# Redesigning a Two-Helix Contact Surface on an AMP-Binding Enzyme

The target is an AMP-binding enzyme from Phenylobacterium, and the sequence shown may be only one of its domains.

Target sequence: MLRGHHAVAEAAVVGALVEGKAESLWAFVTPDPDIMASDVLAADLKGYMRREIGEHGVPAVVIFGPLPKTHSGEVVRPVLHRIAQTGEPGDVSGLADPAVGPALAKLRADALAG

Starting binder, a 72-residue minibinder: RNRFRRAYAAYLLRRRLRRLFFLLARSILEEFAERRRRRDRDEDDDDDDDDDEVRRLYARAYQFLIRWANSQ

Predicted structure:
């Protein structure tokens, strides 16, 4: 049964263990179409999460980009886990748009280079 | 002069940010539920400080979702 959730904004959080670092939370966010992704937005999200759910719930990394989904619209979390932990999307054949995998991999690489 | 427009724009931004926070909090709960299912597949029954922190985070995320629902 579909619930009619076609949020303009979408978000997913995964835990990731990156080599040389403690396990941390990574957030992948698609903001509303008229909101520009930026470091300011990321900081605002982190600040709000810190205030509302505590420091341990604040994602260490926020990536703005598309989310990997099945053809039915469900977020494919295994792809997000692989990208966060290793930088590789893995098998993307089940995604409605397989290009999301490589796009997120690049966004991850850009985020970690800074 | 443009105080109304600025106040309205700030209101819209805050509402959108609150929705994003709701989505993030819900996804944190999904992540912890998924982690628990993977752990149950393994025989590892030892806990550690991370498990206590996860339980506290889960409780706070749940409380946030309740507050969000009551404010809408």
């Amino acid at each position: 049964m579909l619930r009619g959730h076609h949020a303009v904004a979408e978000a997913a959080v995964v835990g990731a263990l990156v080599e040389g670092k403690a396990e941390s939370l990574w957030a992948f966010v698609t903001p509303d179409p008229d909101i520009m992704a930026s470091d300011v937005l990321a900081a605002d999200l982190k600040g709000y999460m810190r205030r509302e759910i505590g420091e341990h719930g604040v994602p260490a990394v926020v990536i703005f980009g598309p989310l990997p989904k099945t053809h039915s619209g469900e977020v494919v979390r295994p792809v997000l886990h692989r990208i966060a932990q290793t930088g590789e999307p893995g098998d993307v054949s089940g995604l409605a748009d397989p290009a999301v995998g490589p796009a997120l991999a690049k966004l991850r690489a850009d985020a970690l280079a800074g | 002069r443009n105080r109304f427009r600025r106040a309205y724009a700030a209101y819209l931004l805050r509402r959108r940010l609150r929705r994003l926070f709701f989505l993030l909090a819900r996804s944190i709960l999904e992540e912890f539920a998924e982690r628990r299912r993977r752990r149950d597949r393994d025989e590892d029954d030892d806990d550690d400080d991370d498990d206590d922190e996860v339980r506290r985070l889960y409780a706070r995320a749940y409380q946030f979702l309740i507050r969000w629902a009551n404010s809408q």

All structures and effects described here were computed from models and interface scores; none was measured in an experiment.

## L20P and E31K

This mutant carries two replacements in helix 1 of the binder. In the starting design, L20 sits in an apolar patch made by the target's A9, V29 and L45. E31 is a polar anchor: it contacts V14 and G15, hydrogen-bonds to the backbone of G15 and to H81, and forms a salt bridge with R77. L20P puts a proline in the middle of the helix, and E31K reverses a charge.

The mutant ranks worse than the starting design, which remains the baseline. Neither new side chain is placed with confidence, so the model offers no dependable replacement contacts. A likely reason is that K31 brings a positive charge to the positively charged R77, while a proline tends to interrupt a helix. Because the two replacements are made together, their shares of the loss can't be separated.

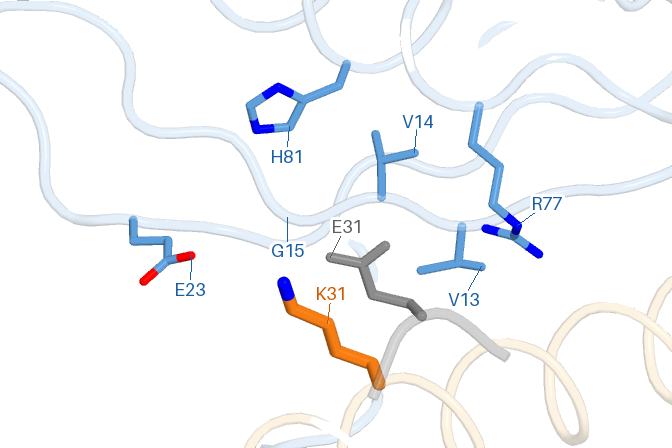
Close-up of E31K, with the old side chain in gray, the new one in orange and the target's residues, including G15, R77 and H81, in blue. Here and below, any dashes link polar atoms that lie close in one sampled model; the discussion ignores those that don't recur across predictions.

## L57Q

L57 lies in helix 2 of the binder, where it touches the target's I53, H56 and G57. Glutamine is of similar size but polar, so this replacement exchanges an apolar side chain for one that can hydrogen-bond.

The mutant scores about the same as the baseline, which stays in place. Q57 still touches H56 and gains a hydrogen bond to its backbone, but the contacts with I53 and G57 are gone. The new polar contact may roughly offset the lost apolar ones.

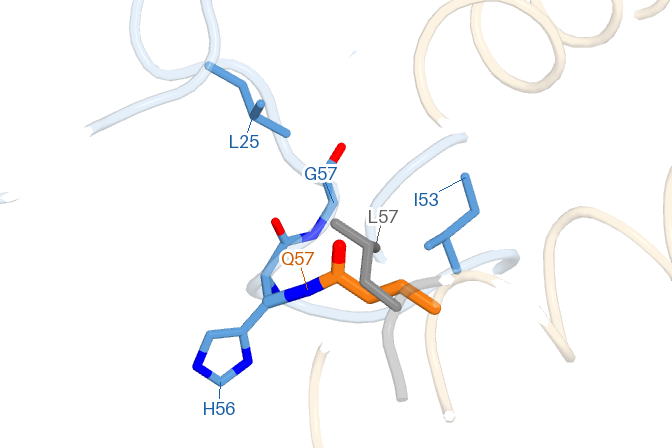
Close-up of L57Q beside the target's I53, H56 and G57.

## R60Y

R60, one helical turn further along helix 2, rests against the target's I53. The replacement, R60Y, removes a positive charge and supplies an aromatic ring.

The modelled interface neither improves nor deteriorates noticeably, and the baseline is unchanged. Y60 makes the same contact with I53. Both side chains have enough apolar surface to cover an isoleucine, which probably explains why the exchange is neutral.

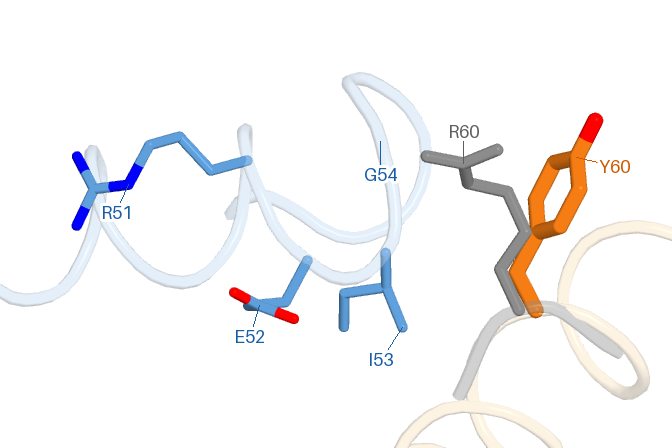
Close-up of R60Y near the target's I53 and its neighbors R51, E52 and G54.

## F21V and I28L

Both replacements are in helix 1 and both keep the side chain apolar. F21 touches the target's L45 and Y48; F21V makes it much smaller and removes the ring. I28 touches V13 and M49; I28L keeps the size and changes only the shape.

The mutant ranks far better than the starting design and becomes the baseline. V21 keeps Y48 but not L45, while L28 moves to a different part of the target, touching L25 and G57. Nearby, the binder's L17 now reaches D44 and Y48 and L20 reaches P31, although F64 loses Y48. The smaller V21 may leave room for these neighbors to settle closer. The replacements are not tested separately, so the large gain belongs to the pair.

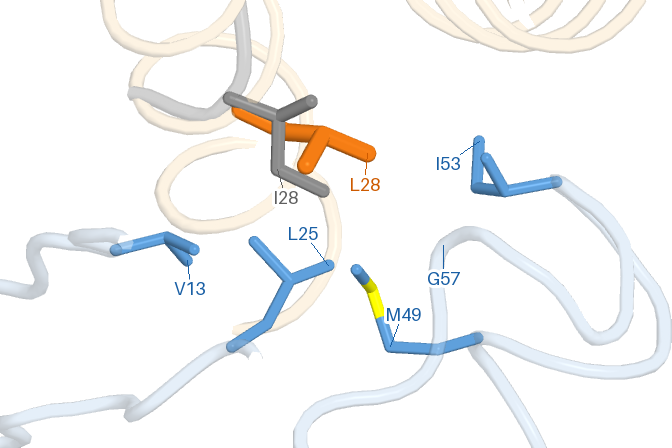
Close-up of I28L among the target's V13, L25, M49, I53 and G57.

## L57A

Position 57 in helix 2 is changed again, now in the new baseline. L57 still faces the target's I53, H56 and G57, and L57A cuts it back to a single methyl group.

The mutant is predicted to stabilize the complex relative to the baseline, and it takes over as the baseline. A57 touches only H56, and the binder's F64 gives up I53, yet L28 in helix 1 gains I53. The smaller side chain perhaps lets the two helices share this part of the target more comfortably. The gain can't come from a larger number of contacts at position 57 itself, since there are fewer.

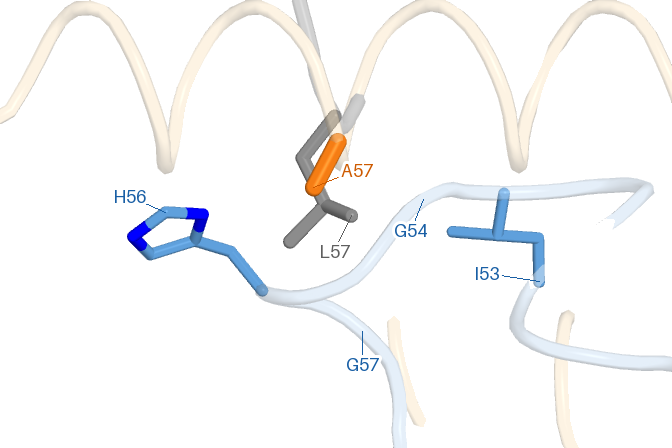
Close-up of L57A beside the target's I53, G54, H56 and G57.

## L24P

L24 is in the middle of helix 1, with its side chain among the target's A11, V13, L45 and M49, a thoroughly apolar setting. L24P swaps it for a proline.

The mutant ranks far worse, and the baseline stands. P24 has no dependable position in the model, so no new contacts can be described. Proline tends to break a helix, and it is also smaller than leucine; either effect would harm a residue so central to the apolar contact.

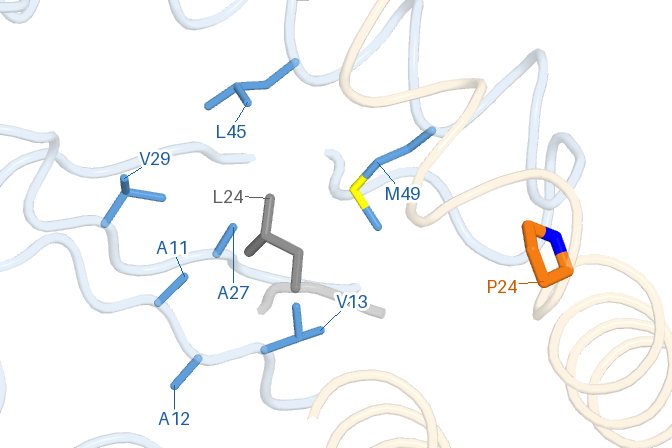
Close-up of L24P, laid onto the earlier design's pose, among target residues including A11, V13, L45 and M49.

## A57V

A57, now the baseline residue in helix 2, touches the target's H56. A57V keeps the position apolar and adds a little bulk.

The score barely moves, and the baseline is kept. V57 touches H56 and also G57. The additional contact brings no predicted benefit, which suggests that filling more space here is of little value.

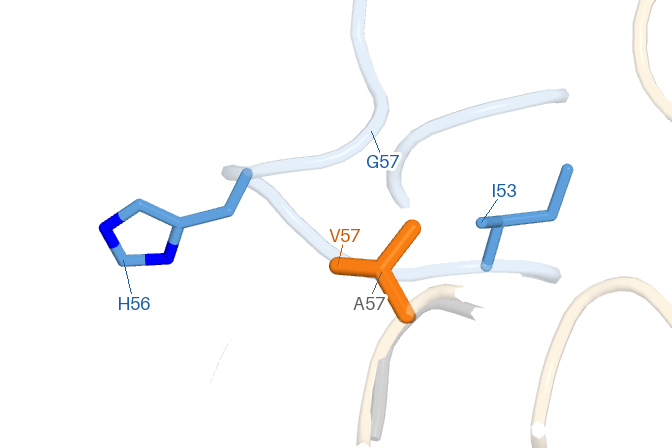
Close-up of A57V beside the target's I53, H56 and G57.

## V21I

V21 in helix 1 touches the target's Y48 and M49. V21I extends this apolar side chain by one carbon.

The mutant ranks worse than the baseline, which is retained. I21 keeps Y48 and M49 and adds L45, but elsewhere the binder's R18 loses Y48 and L28 loses I53. The extra bulk may gain its own contact at the expense of its neighbors'.

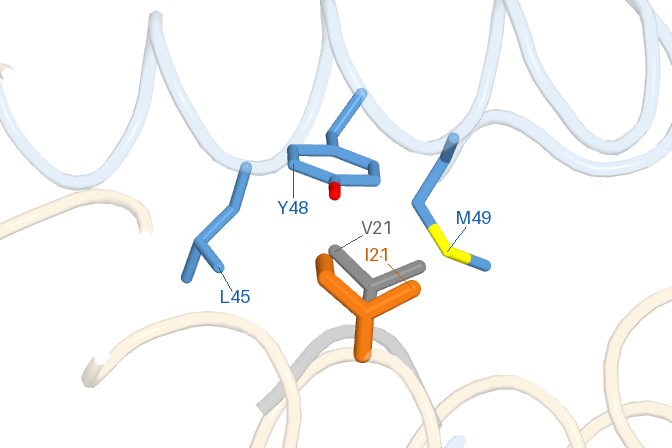
Close-up of V21I beside the target's L45, Y48 and M49.

## R39A

R39 lies toward the end of helix 1 and has no steady contact with the target. R39A removes its long, charged side chain.

The mutant scores level with the baseline, which does not change. A39 makes no steady contact either. A hydrogen bond between the binder's E53 and the target's H56 disappears, without visible cost to the score. A residue that does not touch the target would be expected to matter little to the interface.

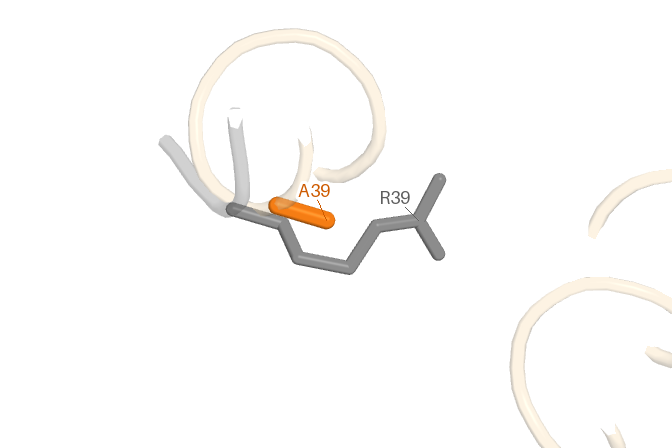
Close-up of R39A, with no target residue near enough to be drawn.

## L65V

L65, in helix 2, also has no steady contact with the target. L65V trims it slightly while keeping it apolar.

The mutant ranks better and becomes the baseline. V65 still doesn't touch the target. Elsewhere, the binder's R60 gains a hydrogen bond to the backbone of E52, while E53 loses its hydrogen bond to H56. These changes don't clearly account for the improvement, so its cause stays open.

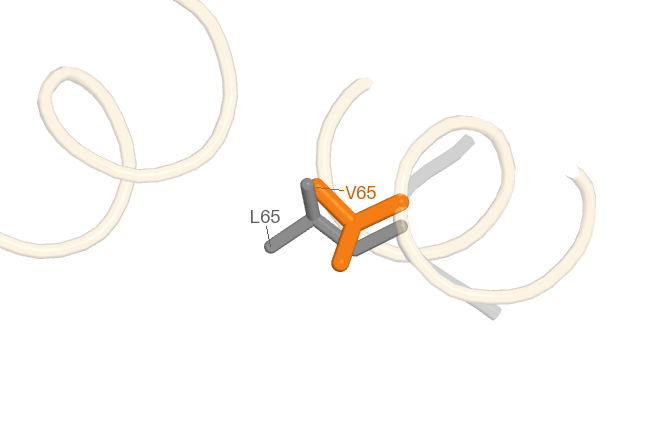
Close-up of L65V, with no target residue near enough to be drawn.

## R19K and E53A

R19 in helix 1 forms a salt bridge with the target's D32, and E53 in helix 2 rests against H56. R19K preserves the positive charge, whereas E53A removes a negative one along with most of the side chain.

Together the replacements leave the ranking about where it was, and the baseline holds. K19 keeps the salt bridge with D32 and also touches A9, and A53 still touches H56. Keeping the charge at position 19 probably helps the pair remain neutral.

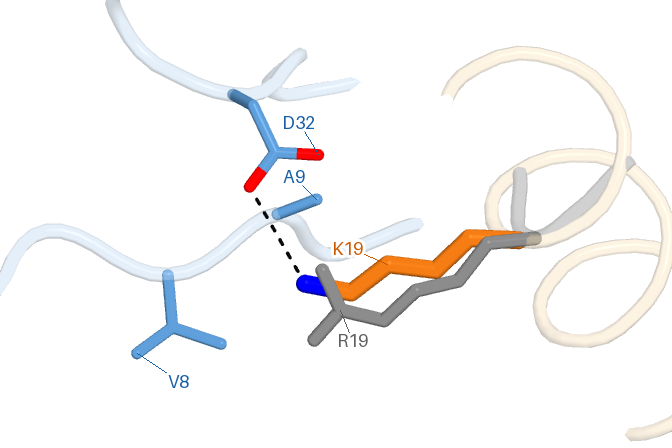
Close-up of R19K beside the target's V8, A9 and D32.

## E53R

E53 is again the residue changed, this time alone. It touches the target's H56, and E53R reverses its charge.

The mutant and the baseline score much alike, so the baseline stays. R53 touches H56 just as E53 does. The charge at this position seems to have little influence on the modelled interface.

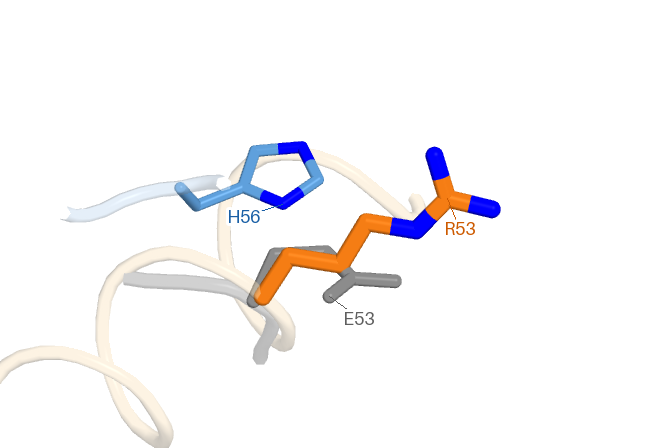
Close-up of E53R beside the target's H56.

## V21Y and F32Y

Both replacements are in helix 1. V21 touches the target's Y48, and F32 makes only a slight contact with H56. V21Y introduces a large aromatic side chain with a hydroxyl group; F32Y keeps the ring and adds a hydroxyl.

The mutant is predicted to destabilize the complex by a large margin, and the baseline is unchanged. This happens despite new contacts: Y21 hydrogen-bonds to D44 and touches L45 and Y48, Y32 hydrogen-bonds to the backbone of H56, and the binder's R19 and R60 gain hydrogen bonds to the backbones of A9 and I53. What disappears is L17's contact with D44, L45 and Y48. The bulk of Y21 may displace L17, though the pair does not show how much of the loss is due to F32Y.

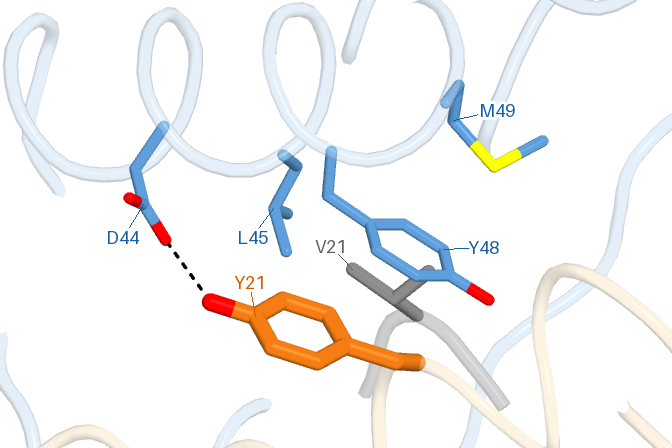
Close-up of V21Y beside the target's D44, L45, Y48 and M49.

## L13Y

L13, near the start of helix 1, makes only a slight contact with the target's I35. L13Y offers a larger aromatic side chain with a hydroxyl group.

The modelled interface improves, and this mutant becomes the baseline. Y13 rests against I35, L41 and D44 and hydrogen-bonds to D44. Tyrosine suits this mixed surface, probably because its ring can cover the apolar residues while its hydroxyl meets the acidic one.

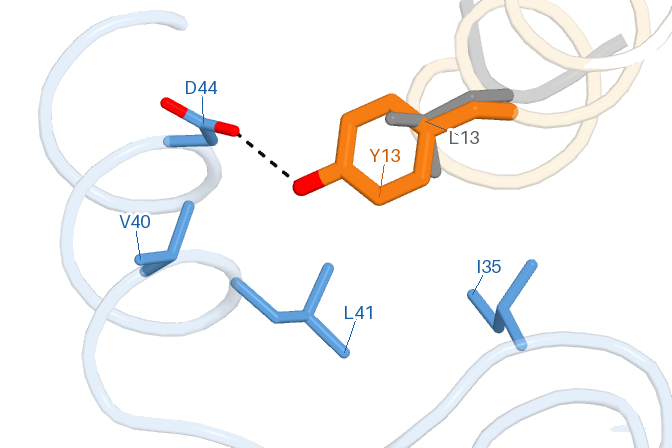
Close-up of L13Y beside the target's I35, V40, L41 and D44.

## E53N and R56E

Both replacements are in helix 2. E53 touches the target's H56, while R56 has no steady contact. E53N gives a shorter, uncharged polar side chain, and R56E reverses a charge.

There is no clear change in rank, and the baseline remains. N53 touches H56 and hydrogen-bonds to it; E56 still reaches nothing steadily. The added hydrogen bond brings no visible advantage.

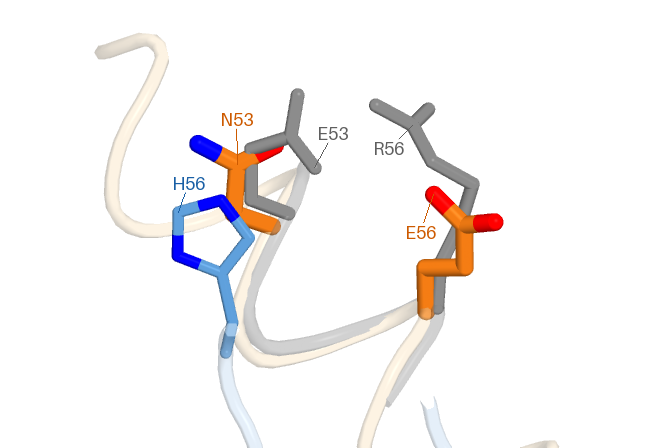
Close-up of E53N and R56E beside the target's H56.

## R14Q and Y62K

R14 in helix 1 and Y62 in helix 2 both lack steady contacts with the target. R14Q removes a positive charge, and Y62K replaces a ring with one.

The mutant scores about the same as the baseline, which is kept. Neither new residue touches the target. The binder's L24 gains V29, and E34 loses a hydrogen bond to H81. Little change is to be expected where both side chains lie away from the target.

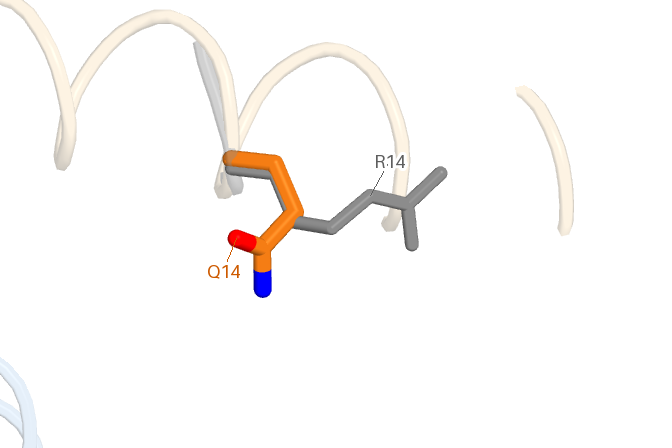
Close-up of R14Q, with no target residue near enough to be drawn.

## The final design

The best-ranked design is the L13Y mutant, which carries L13Y, F21V, I28L, L57A and L65V. It ranks far better than the starting design, and its interface is modelled with confidence.

Final binder: RNRFRRAYAAYLYRRRLRRLVFLLARSLLEEFAERRRRRDRDEDDDDDDDDDEVRRAYARAYQFVIRWANSQ

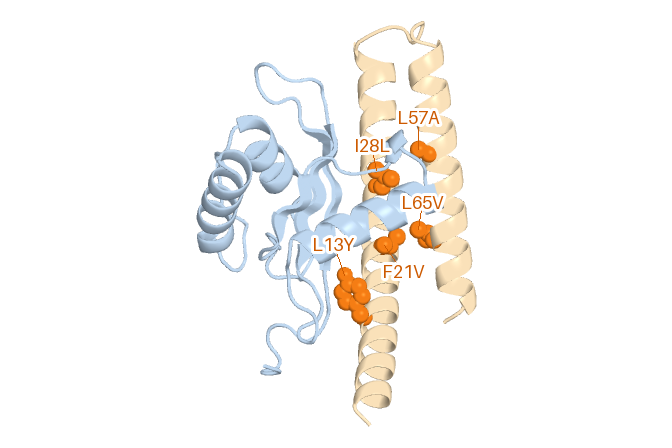
The whole final complex, with the target in pale blue, the binder in pale orange and the side chains that differ from the start as orange spheres.

## What this target wants from a binder

The predictions favor a binder whose helix 1 carries most of the interface. Its center should be apolar: L17, L20, L24 and L28 cover target residues such as V13, L25, V29, L45 and Y48. Proline is best avoided at position 24, where it is costly alone; at position 20 it was tried only alongside E31K.

Position 21 favors a small apolar side chain. Isoleucine ranks worse than valine, and tyrosine, tested with F32Y, far worse. The benefit of F21V itself remains tied to I28L. Position 13, by contrast, favors tyrosine, which meets both the apolar I35 and L41 and the acidic D44.

Around this center, charges should complement the target's. Positive R16 and R19 face D32, R35 faces E23, and R67 faces E52; negative E30, E31 and E34 face R77. Most of these pairs are untested, but lysine appears acceptable at position 19, and a positive residue at 31 is a poor prospect, though E31K was never tried alone.

Helix 2 is more forgiving. Position 57 favors alanine over leucine, with valine about equal to alanine. Position 60 accepts arginine or tyrosine against I53, and position 53 tolerates varied side chains beside H56. Residues away from the target usually matter little, but L65V shows that they can still shift the prediction for reasons the contacts don't reveal.